This one is about the stress-response A/B barrel domain-containing protein from Clostridiaceae, and an antibody Fv against it.

Target sequence: MYTHVVLFRVKDPKDASTVAEVLRSMEGQIPELQGLEVGLNDISSQRNYDVVLITRFLSKEEMQRYQVSAYHQEQVLQRIRPLIAMSAAGDFPSA
Starting design, heavy and light variable domains: VH: QVQLQQWGAGLLKPSETLSLTCGVYGESVSDSHWSWVRQPPGKRLEWIGEIEHTGFTQYHPSLKSRVTISLDMSKNQFSLNLTSVTAADTAVYFCARVSEDQGFSLGPWGQGTLVTVSS VL: DIQMTQSPSFVSASVGDRVTITCRASQGIRFVLAWYQQKPGKAPKLVIYAASNLQSGVPSRFSGSGSGTEFTLTISSLQPEDFATYYCQHDYDHASFGQGTKLEIK

Computed backbone of the complex, before any changes:
């Protein structure tokens, strides 16, 4: 398995739920996507981000195909990118 | 240290296509997002667009119909094409690295290329 | 679109002076604002990102502050190399730059 995690800070705090809804819309839409978890931040801390995306794939190659897939680019990135102030990512092989 | 170096033709006639290339040194194009910005003589900077390592692009709405930004992973480069140029497209064009973990700030920048479109 | 208005457009100052440049956004932009320094014939250089973070290699006499609609860049003691044009930039809908503030020797 391969895990891709993204942390997002939104430009306007009210948009965190919108970003989460758009990310969750990927459920069942992208064949490579084996697991999907989206969380809204629950601890008020300067180091914390607003939205957490956890995605799982059969391999690194499958994760890379997800990133360039039409649904991801046209239905997700196009809608969330204008709402994002910053982001950070982690990518690792997993059980 | 990441360094950007850019090249391309600087003199165009109306209706031609502007084509510039930016070479990336010290980092892979897959490591960051990349942008083109222009500055007409004596005027403010104008963002043209950006491209992610995945190929996802965003363009300034006023240029979207004429602009293409592309990656070349094998050469570690990215490029700008702007079709149907007019005198209004005369500017110094810069490539730049985009840092998403710094709020999509721009830097380092290429050295700049003056593109003049004859009237 | 979010409009960025810088003030003043020009500053005439001496070495050693404190200078403050303001950038005002037409809508709230939280902390998504950067400051750039540009010298004639050169590419811009990033000075401040995310309103208040100093870019690596930039002298500590530079500082940024603000949130929402009003942001400032402060140079606490001007040096000869600081005379340049300064631009603010936001990334709300798409990247957009202020009109610039030219800082000149008095």
């Amino acid at each position: 398995m391969y895990t891709h995690v993204v942390l997002f800070r939104v430009k306007d705090p009210k948009d965190a739920s919108t970003v989460a809804e758009v990310l969750r819309s990927m459920e069942g839409q992208i064949p490579e996507l084996q697991g999907l978890e989206v969380g809204l931040n629950d601890i008020s801390s300067q180091r914390n981000y607003d939205v957490v995306l956890i995605t799982r794939f059969l391999s690194k190659e499958e994760m890379q195909r997800y990133q360039v897939s039409a649904y991801h680019q046209e239905q997700v990135l196009q809608r969330i990118r204008p709402l994002i102030a910053m982001s950070a990512a982690g990518d690792f092989p997993s059980a | 240290q990441v360094q950007l170096q850019q090249w391309g033709a600087g003199l165009l006639k109306p209706s031609e296509t502007l084509s510039l290339t930016c070479g990336v040194y010290g980092e892979s194009v897959s490591d960051s997002h990349w942008s083109w910005v222009r500055q007409p003589p004596g005027k403010r900077l104008e963002w043209i667009g950006e491209i992610e390592h995945t190929g996802f692009t965003q363009y300034h709405p006023s240029l979207k119909s004429r602009v293409t930004i592309s990656l070349d992973m094998s050469k570690n480069q990215f490029s700008l094409n702007l079709t149907s140029v007019t005198a209004a497209d005369t500017a110094v064009y810069f490539c730049a690295r985009v840092s998403e973990d710094q709020g999509f700030s721009l830097g380092p920048w290429g050295q700049g290329t003056l593109v003049t479109v004859s009237s | 679109d979010i409009q960025m208005t810088q003030s003043p457009s020009f500053v005439s100052a001496s070495v050693g002076d404190r200078v403050t440049i303001t950038c005002r956004a037409s809508q709230g932009i939280r902390f998504v604002l950067a400051w750039y320094q540009q010298k004639p014939g050169k590419a811009p250089k990033l000075v401040i990102y995310a309103a208040s973070n100093l870019q690596s290699g930039v002298p500590s006499r530079f500082s940024g502050s603000g949130s929402g609609t009003e942001f400032t860049l402060t140079i606490s003691s001007l040096q000869p190399e600081d005379f340049a044009t300064y631009y603010c930039q936001h990334d709300y809908d798409h990247a957009s730059f202020g009109q610039g503030t030219k800082l000149e020797i008095k």

Everything here is computed, the structures as well as the outcomes, so read any "binding effect" as a prediction and not a lab measurement. Residues are numbered sequentially along each chain.

The first variant was light-chain Phe31Tyr + Tyr92Trp. The predicted verdict on the pair is unchanged binding, so the working design stayed as it was. Residue 31 sits in CDR-L1, where Phe31 lay against the target's Met86; Tyr31 kept that contact and also reached Arg9 and Ala85. In CDR-L3, Trp92 did what Tyr92 had done, covering the target's Lys11 and hydrogen-bonding to it through its own backbone. Swapping one aromatic for another probably changed too little to matter.

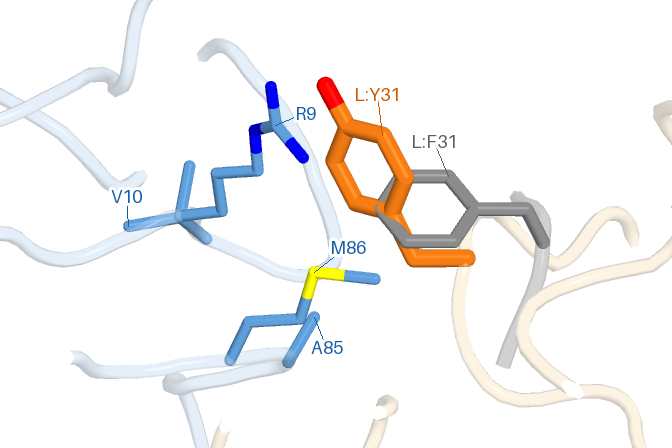
Close-up of light-chain Phe31Tyr near the target's Arg9, Ala85 and Met86, with the old side chain in gray, the new one in orange and the target's residues in blue. Only one of the repeated predictions is pictured each time, with dashes for its possible hydrogen bonds; some don't hold up in repeat predictions, and the text doesn't count them.

Next came heavy-chain Thr54Tyr + light-chain Asp91Asn + light-chain Tyr92Phe. Predicted outcome: no change in affinity, and none of the three was kept. In CDR-H2, Tyr54 spread from the target's Gln67 onto Gln64 and Val68. In CDR-L3, Asn91 has no charge, so it lost Asp91's salt bridge with the target's Arg81, while Phe92 still covered Lys11. Heavy-chain Glu52 picked up a salt bridge with Arg81, which may have offset the lost one.

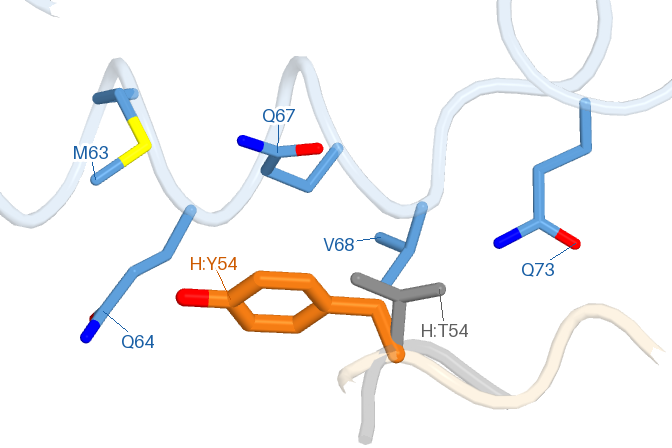
Close-up of heavy-chain Thr54Tyr beside the target's Gln64, Gln67, Val68 and Gln73.

Then heavy-chain Gly103Ala + light-chain Phe31Trp + light-chain Ala50Pro. Provided these three mutations are present, the binder's hold on the target is predicted to loosen drastically, so the working design didn't change. Gly103 (CDR-H3) and Ala50 (CDR-L2) had made only glancing contact near the target's Met86, with Phe31 resting on the same residue. The model gave no trustworthy arrangement for the variant, so its new contacts can't be read. All three changes add bulk around Met86, and crowding is a possible reason, but nothing here separates them.

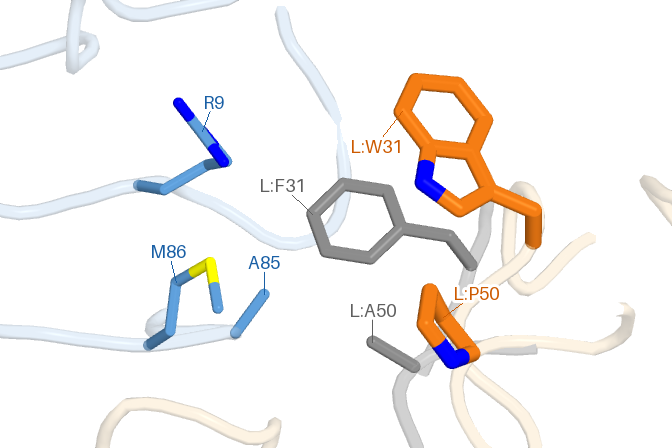
Close-up of light-chain Phe31Trp and Ala50Pro near the target's Arg9, Ala85 and Met86.

The following variant was heavy-chain Gly55Ala + Glu100Gln + Phe104Ser. Carrying them, the binder is predicted to be severely impaired in binding relative to the working design, which stood. Gly55 (CDR-H2) had only brushed the target's Gln73. In CDR-H3, Glu100 hydrogen-bonded to Ser87 through both backbone and side chain, and Phe104 covered Arg81, Ile84 and Ala85. Again there was no reliable pose to inspect. Serine is far too small and polar to replace Phe104's greasy surface, which is a plausible contributor, though the three weren't tested apart.

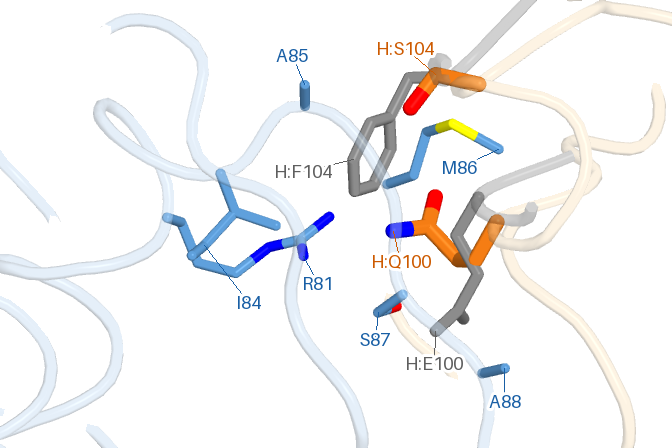
Close-up of heavy-chain Glu100Gln and Phe104Ser near the target's Arg81, Ile84, Ala85 and Ser87.

Light-chain Tyr92Glu was tested alone. The predicted verdict is reduced binding, and Tyr92 stayed. Glu92 kept the backbone hydrogen bond to the target's Lys11 but no longer covered that residue, and heavy-chain Phe104 lost its contact with Ile84. You might expect an acid to suit a lysine, yet no salt bridge appeared. Losing the aromatic surface probably cost more than the negative charge returned.

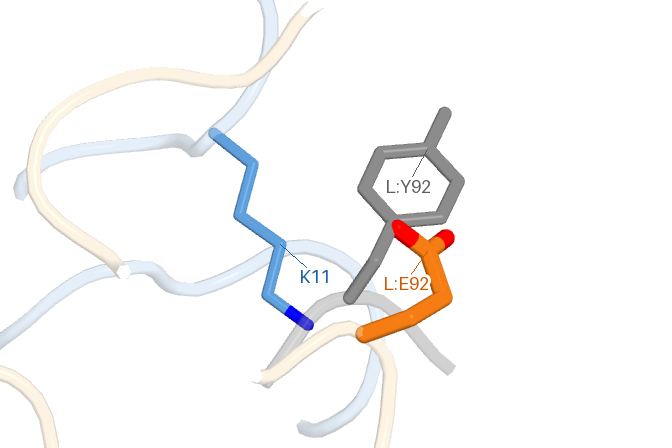
Close-up of light-chain Tyr92Glu at the target's Lys11.

Heavy-chain Gly55Ser + Phe56Tyr + light-chain Tyr92Met followed. Predicted outcome: loss of affinity, with nothing carried over. In CDR-H2, Ser55 had no lasting contact, and Tyr56 held on to the target's Leu77, Gln78 and Arg81 but let go of Gln73. Met92 still covered Lys11, while light-chain Arg30 no longer did. The lost contacts fit a weaker interface, but can't be pinned on one mutation.

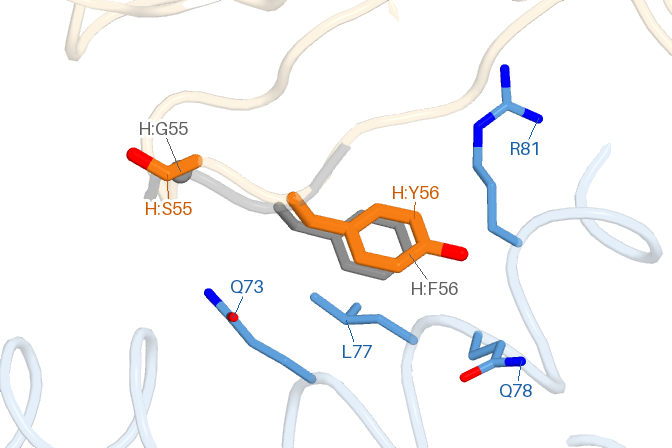
Close-up of heavy-chain Gly55Ser and Phe56Tyr near the target's Gln73, Leu77, Gln78 and Arg81.

Next up, heavy-chain Glu50Met + light-chain Ala50Gly + light-chain Asp91Val. Provided they are present, the binder's hold is predicted to loosen by a large margin, so the working design was retained. Heavy-chain Glu50 (CDR-H2) and light-chain Asp91 had each formed a salt bridge with the target's Arg81. The variant's pose wasn't dependable, but neither Met nor Val can pair with a positive charge, so Arg81 probably lost both partners.

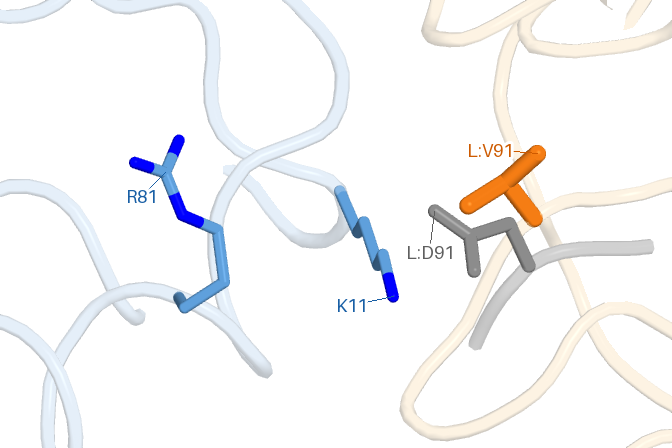
Close-up of light-chain Asp91Val near the target's Lys11 and Arg81.

Then heavy-chain Glu52Tyr + Glu100Asp + Phe104Trp. Carrying these, the binder is predicted to be improved in binding relative to the working design, and all three were carried forward. Glu52 (CDR-H2) had merely grazed the target's Leu77; Tyr52 covered Leu77 and Arg81 and hydrogen-bonded to Arg81. Asp100 preserved both hydrogen bonds to Ser87. Trp104 gave up Ala85 but kept Arg81 and Ile84, and its side chain added a hydrogen bond to Ile84's backbone. Light-chain Asp91 also gained a salt bridge with Lys11. The extra contacts from Tyr52 and Trp104 are the likeliest reason, with the split between them unknown.

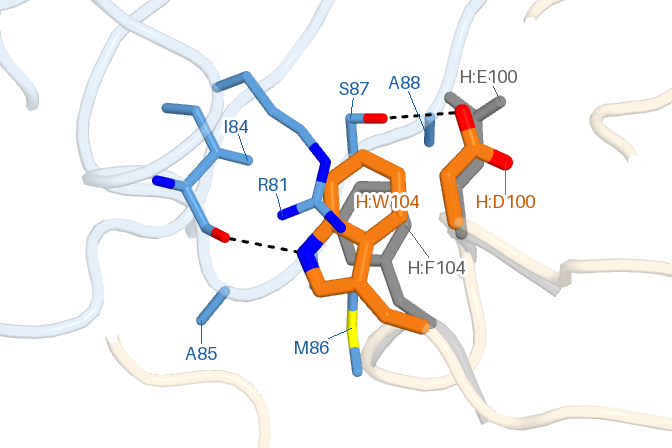
Close-up of heavy-chain Glu100Asp and Phe104Trp near the target's Arg81, Ile84, Ala85 and Ser87.

On that new background came heavy-chain Asp100Glu + light-chain Tyr92Trp. The predicted verdict is reduced binding, so Asp100 and Tyr92 remained. Oddly, Glu100 kept both hydrogen bonds to the target's Ser87, and Trp92 even added cover over Lys11. The contacts don't explain this result.

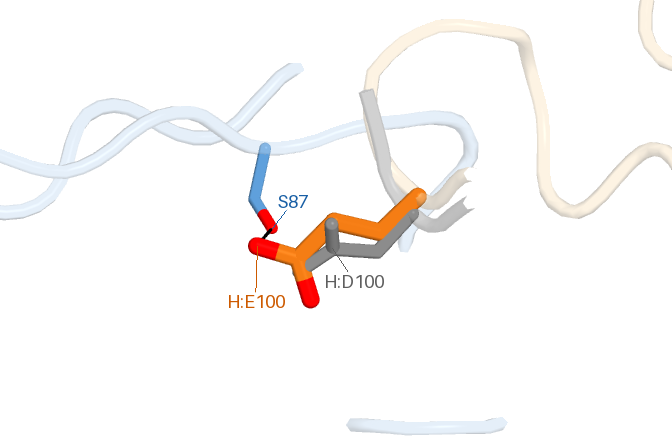
Close-up of heavy-chain Asp100Glu at the target's Ser87.

Heavy-chain Gly103Asn was a single mutation. Predicted outcome: a large loss of affinity, and Gly103 was kept. Asn103's side chain did gain a hydrogen bond to the backbone of the target's Ala85. Meanwhile light-chain Arg30 lost its salt bridge with Asp50, though it picked up contacts at Lys11 and Pro13. Perhaps the larger side chain disturbed the fit here, at a cost one hydrogen bond couldn't cover.

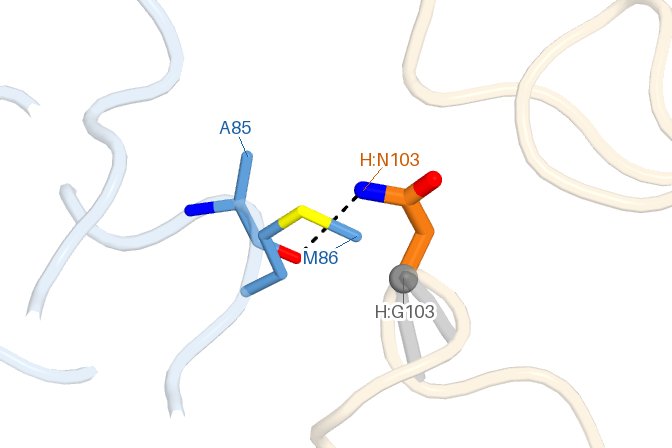
Close-up of heavy-chain Gly103Asn near the target's Ala85 and Met86.

Another single, heavy-chain Trp104His. Provided it is present, the binder's hold on the target is expected to loosen, and Trp104 stayed in place. His104 hydrogen-bonded to the target's Arg81 and touched Ala85, but lost Ile84 entirely. Heavy-chain Phe56 also let go of Gln73, and Asp100's side chain let go of Ser87. Histidine's smaller, more polar ring is probably a poorer match for this surface than tryptophan.

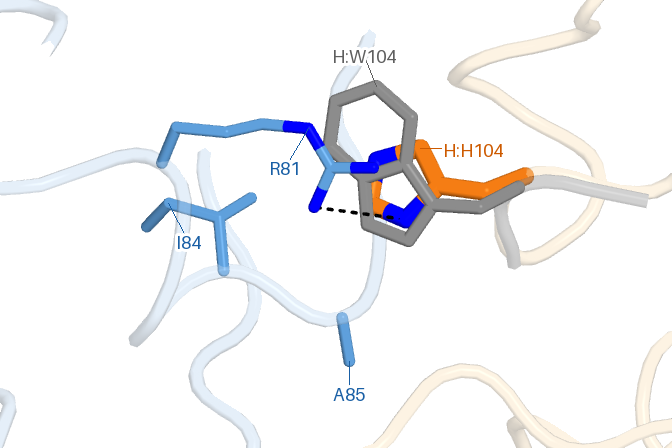
Close-up of heavy-chain Trp104His near the target's Arg81, Ile84 and Ala85.

Heavy-chain Glu50Asp + light-chain Arg30Glu + light-chain Phe31Val came next. Carrying them, the binder is predicted to be heavily impaired in binding relative to the working design, which was left alone. Arg30 (CDR-L1) had bridged to the target's Asp50, Glu50 to Arg81, and Phe31 had covered Arg9, Ala85 and Met86. No usable pose came back. Arg30Glu sets a negative charge facing Asp50, where repulsion is likely, but the other two may share the blame.

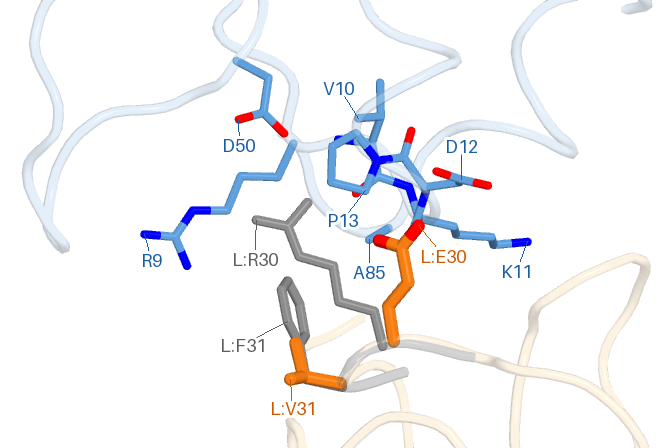
Close-up of light-chain Arg30Glu and Phe31Val, laid onto the earlier design's pose, near the target's Arg9, Lys11, Asp50 and Ala85.

Now heavy-chain Phe56Val + Gln58Phe, both in CDR-H2. The predicted verdict is improved binding, and both joined the working design. Val56 kept every contact Phe56 had with the target's Gln73, Leu77 and Gln78, despite being smaller. Phe58 extended from Arg81 onto Leu77 and Gln78, and the backbone of heavy-chain Thr57 gained a hydrogen bond to Gln78. The added hydrophobic surface at 58 probably helped, although the pair was never split.

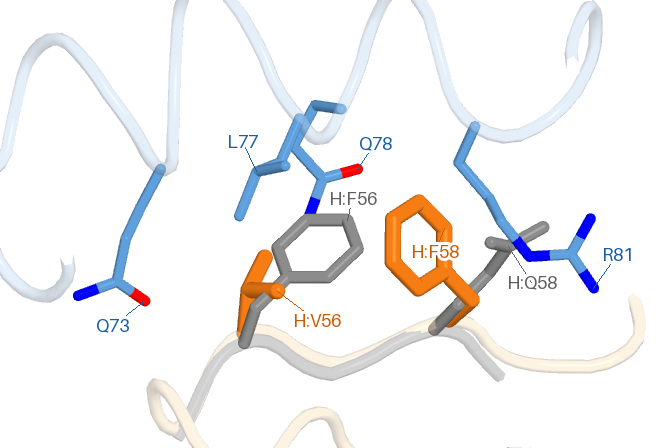
Close-up of heavy-chain Phe56Val and Gln58Phe near the target's Gln73, Leu77, Gln78 and Arg81.

Heavy-chain Asp100Glu + Gly103Asp + light-chain Tyr92Lys followed. Predicted outcome: a large loss of affinity, with no mutation kept. Before the change, Asp100 held the target's Ser87, Gly103 skimmed Ala85 and Met86, and Tyr92 met Lys11 through its backbone. The variant's pose was too uncertain to interpret. Lys92 would put one positive charge near another, a possible factor among three.

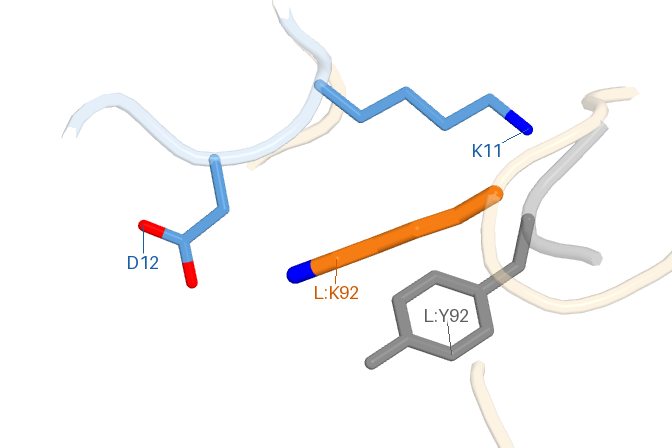
Close-up of light-chain Tyr92Lys near the target's Lys11 and Asp12.

Light-chain Ile29Ser, in CDR-L1, was also tested alone. Provided it is present, the binder's hold on the target is predicted to tighten, so it was carried forward. Ile29 had no steady contact with the target, and Ser29 only grazed Lys11. The visible gains were elsewhere: neighboring Arg30 added a backbone-to-backbone hydrogen bond with Lys11 and contact with Pro13, and heavy-chain Thr54 gained a hydrogen bond to Gln73. Swapping a greasy side chain for a small polar one may have let the loop sit better.

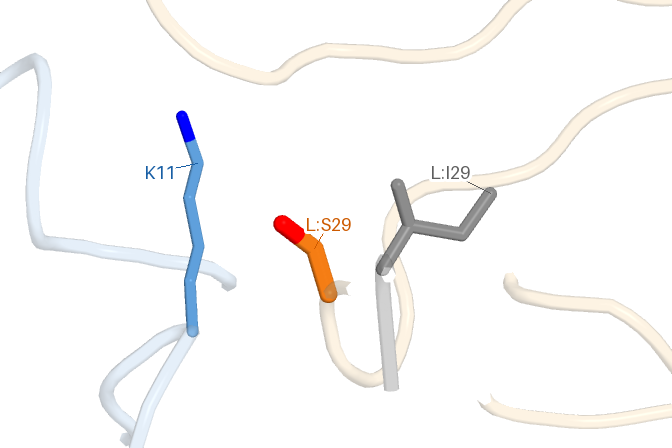
Close-up of light-chain Ile29Ser at the target's Lys11.

That last variant is the best design overall, predicted to bind far better than the start. It carries heavy-chain Glu52Tyr, Phe56Val, Gln58Phe, Glu100Asp and Phe104Trp, plus light-chain Ile29Ser.

Final design, heavy and light variable domains: VH: QVQLQQWGAGLLKPSETLSLTCGVYGESVSDSHWSWVRQPPGKRLEWIGEIYHTGVTFYHPSLKSRVTISLDMSKNQFSLNLTSVTAADTAVYFCARVSDDQGWSLGPWGQGTLVTVSS VL: DIQMTQSPSFVSASVGDRVTITCRASQGSRFVLAWYQQKPGKAPKLVIYAASNLQSGVPSRFSGSGSGTEFTLTISSLQPEDFATYYCQHDYDHASFGQGTKLEIK

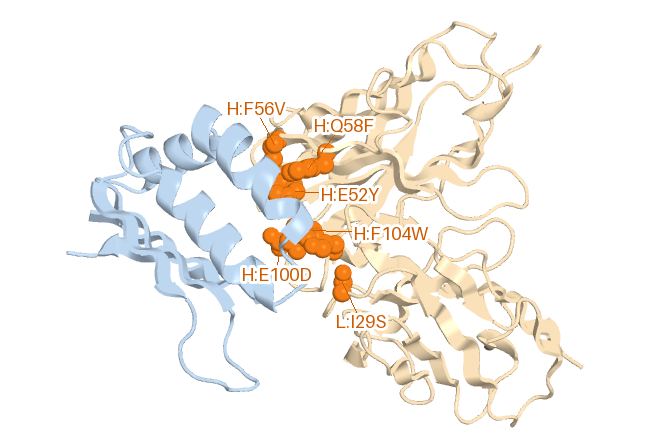
The whole final complex, with the target in pale blue, the binder in pale orange and the side chains that differ from the start as orange spheres.

So what does this target want from a binder? The predictions favor building around its Arg81: acids at heavy-chain 50 and light-chain 91 to pair with its charge, and aromatics at heavy-chain 52, 58 and 104 to cover it and its surroundings. The acids' importance is inferred from combinations, and Asn91 was tolerated in one. At heavy-chain 104, tryptophan looks best; histidine alone was worse. Valine suits heavy-chain 56, at least alongside Phe58. Asp100 is the safer choice for holding Ser87, though Glu100 makes the same bonds and its setbacks always came with other changes. On the light chain, keep Arg30 for Asp50, an aromatic Phe or Tyr at 31, and Ser29 beside them. Tyr92 is best left alone: glutamate was worse by itself, and no replacement gave a predicted gain. Above all, avoid adding a side chain at heavy-chain Gly103; asparagine alone was predicted to be very costly, and alanine and aspartate appeared only in variants that failed badly. Changes at heavy-chain Gly55 and light-chain Ala50 also look risky, but they were only tried in company.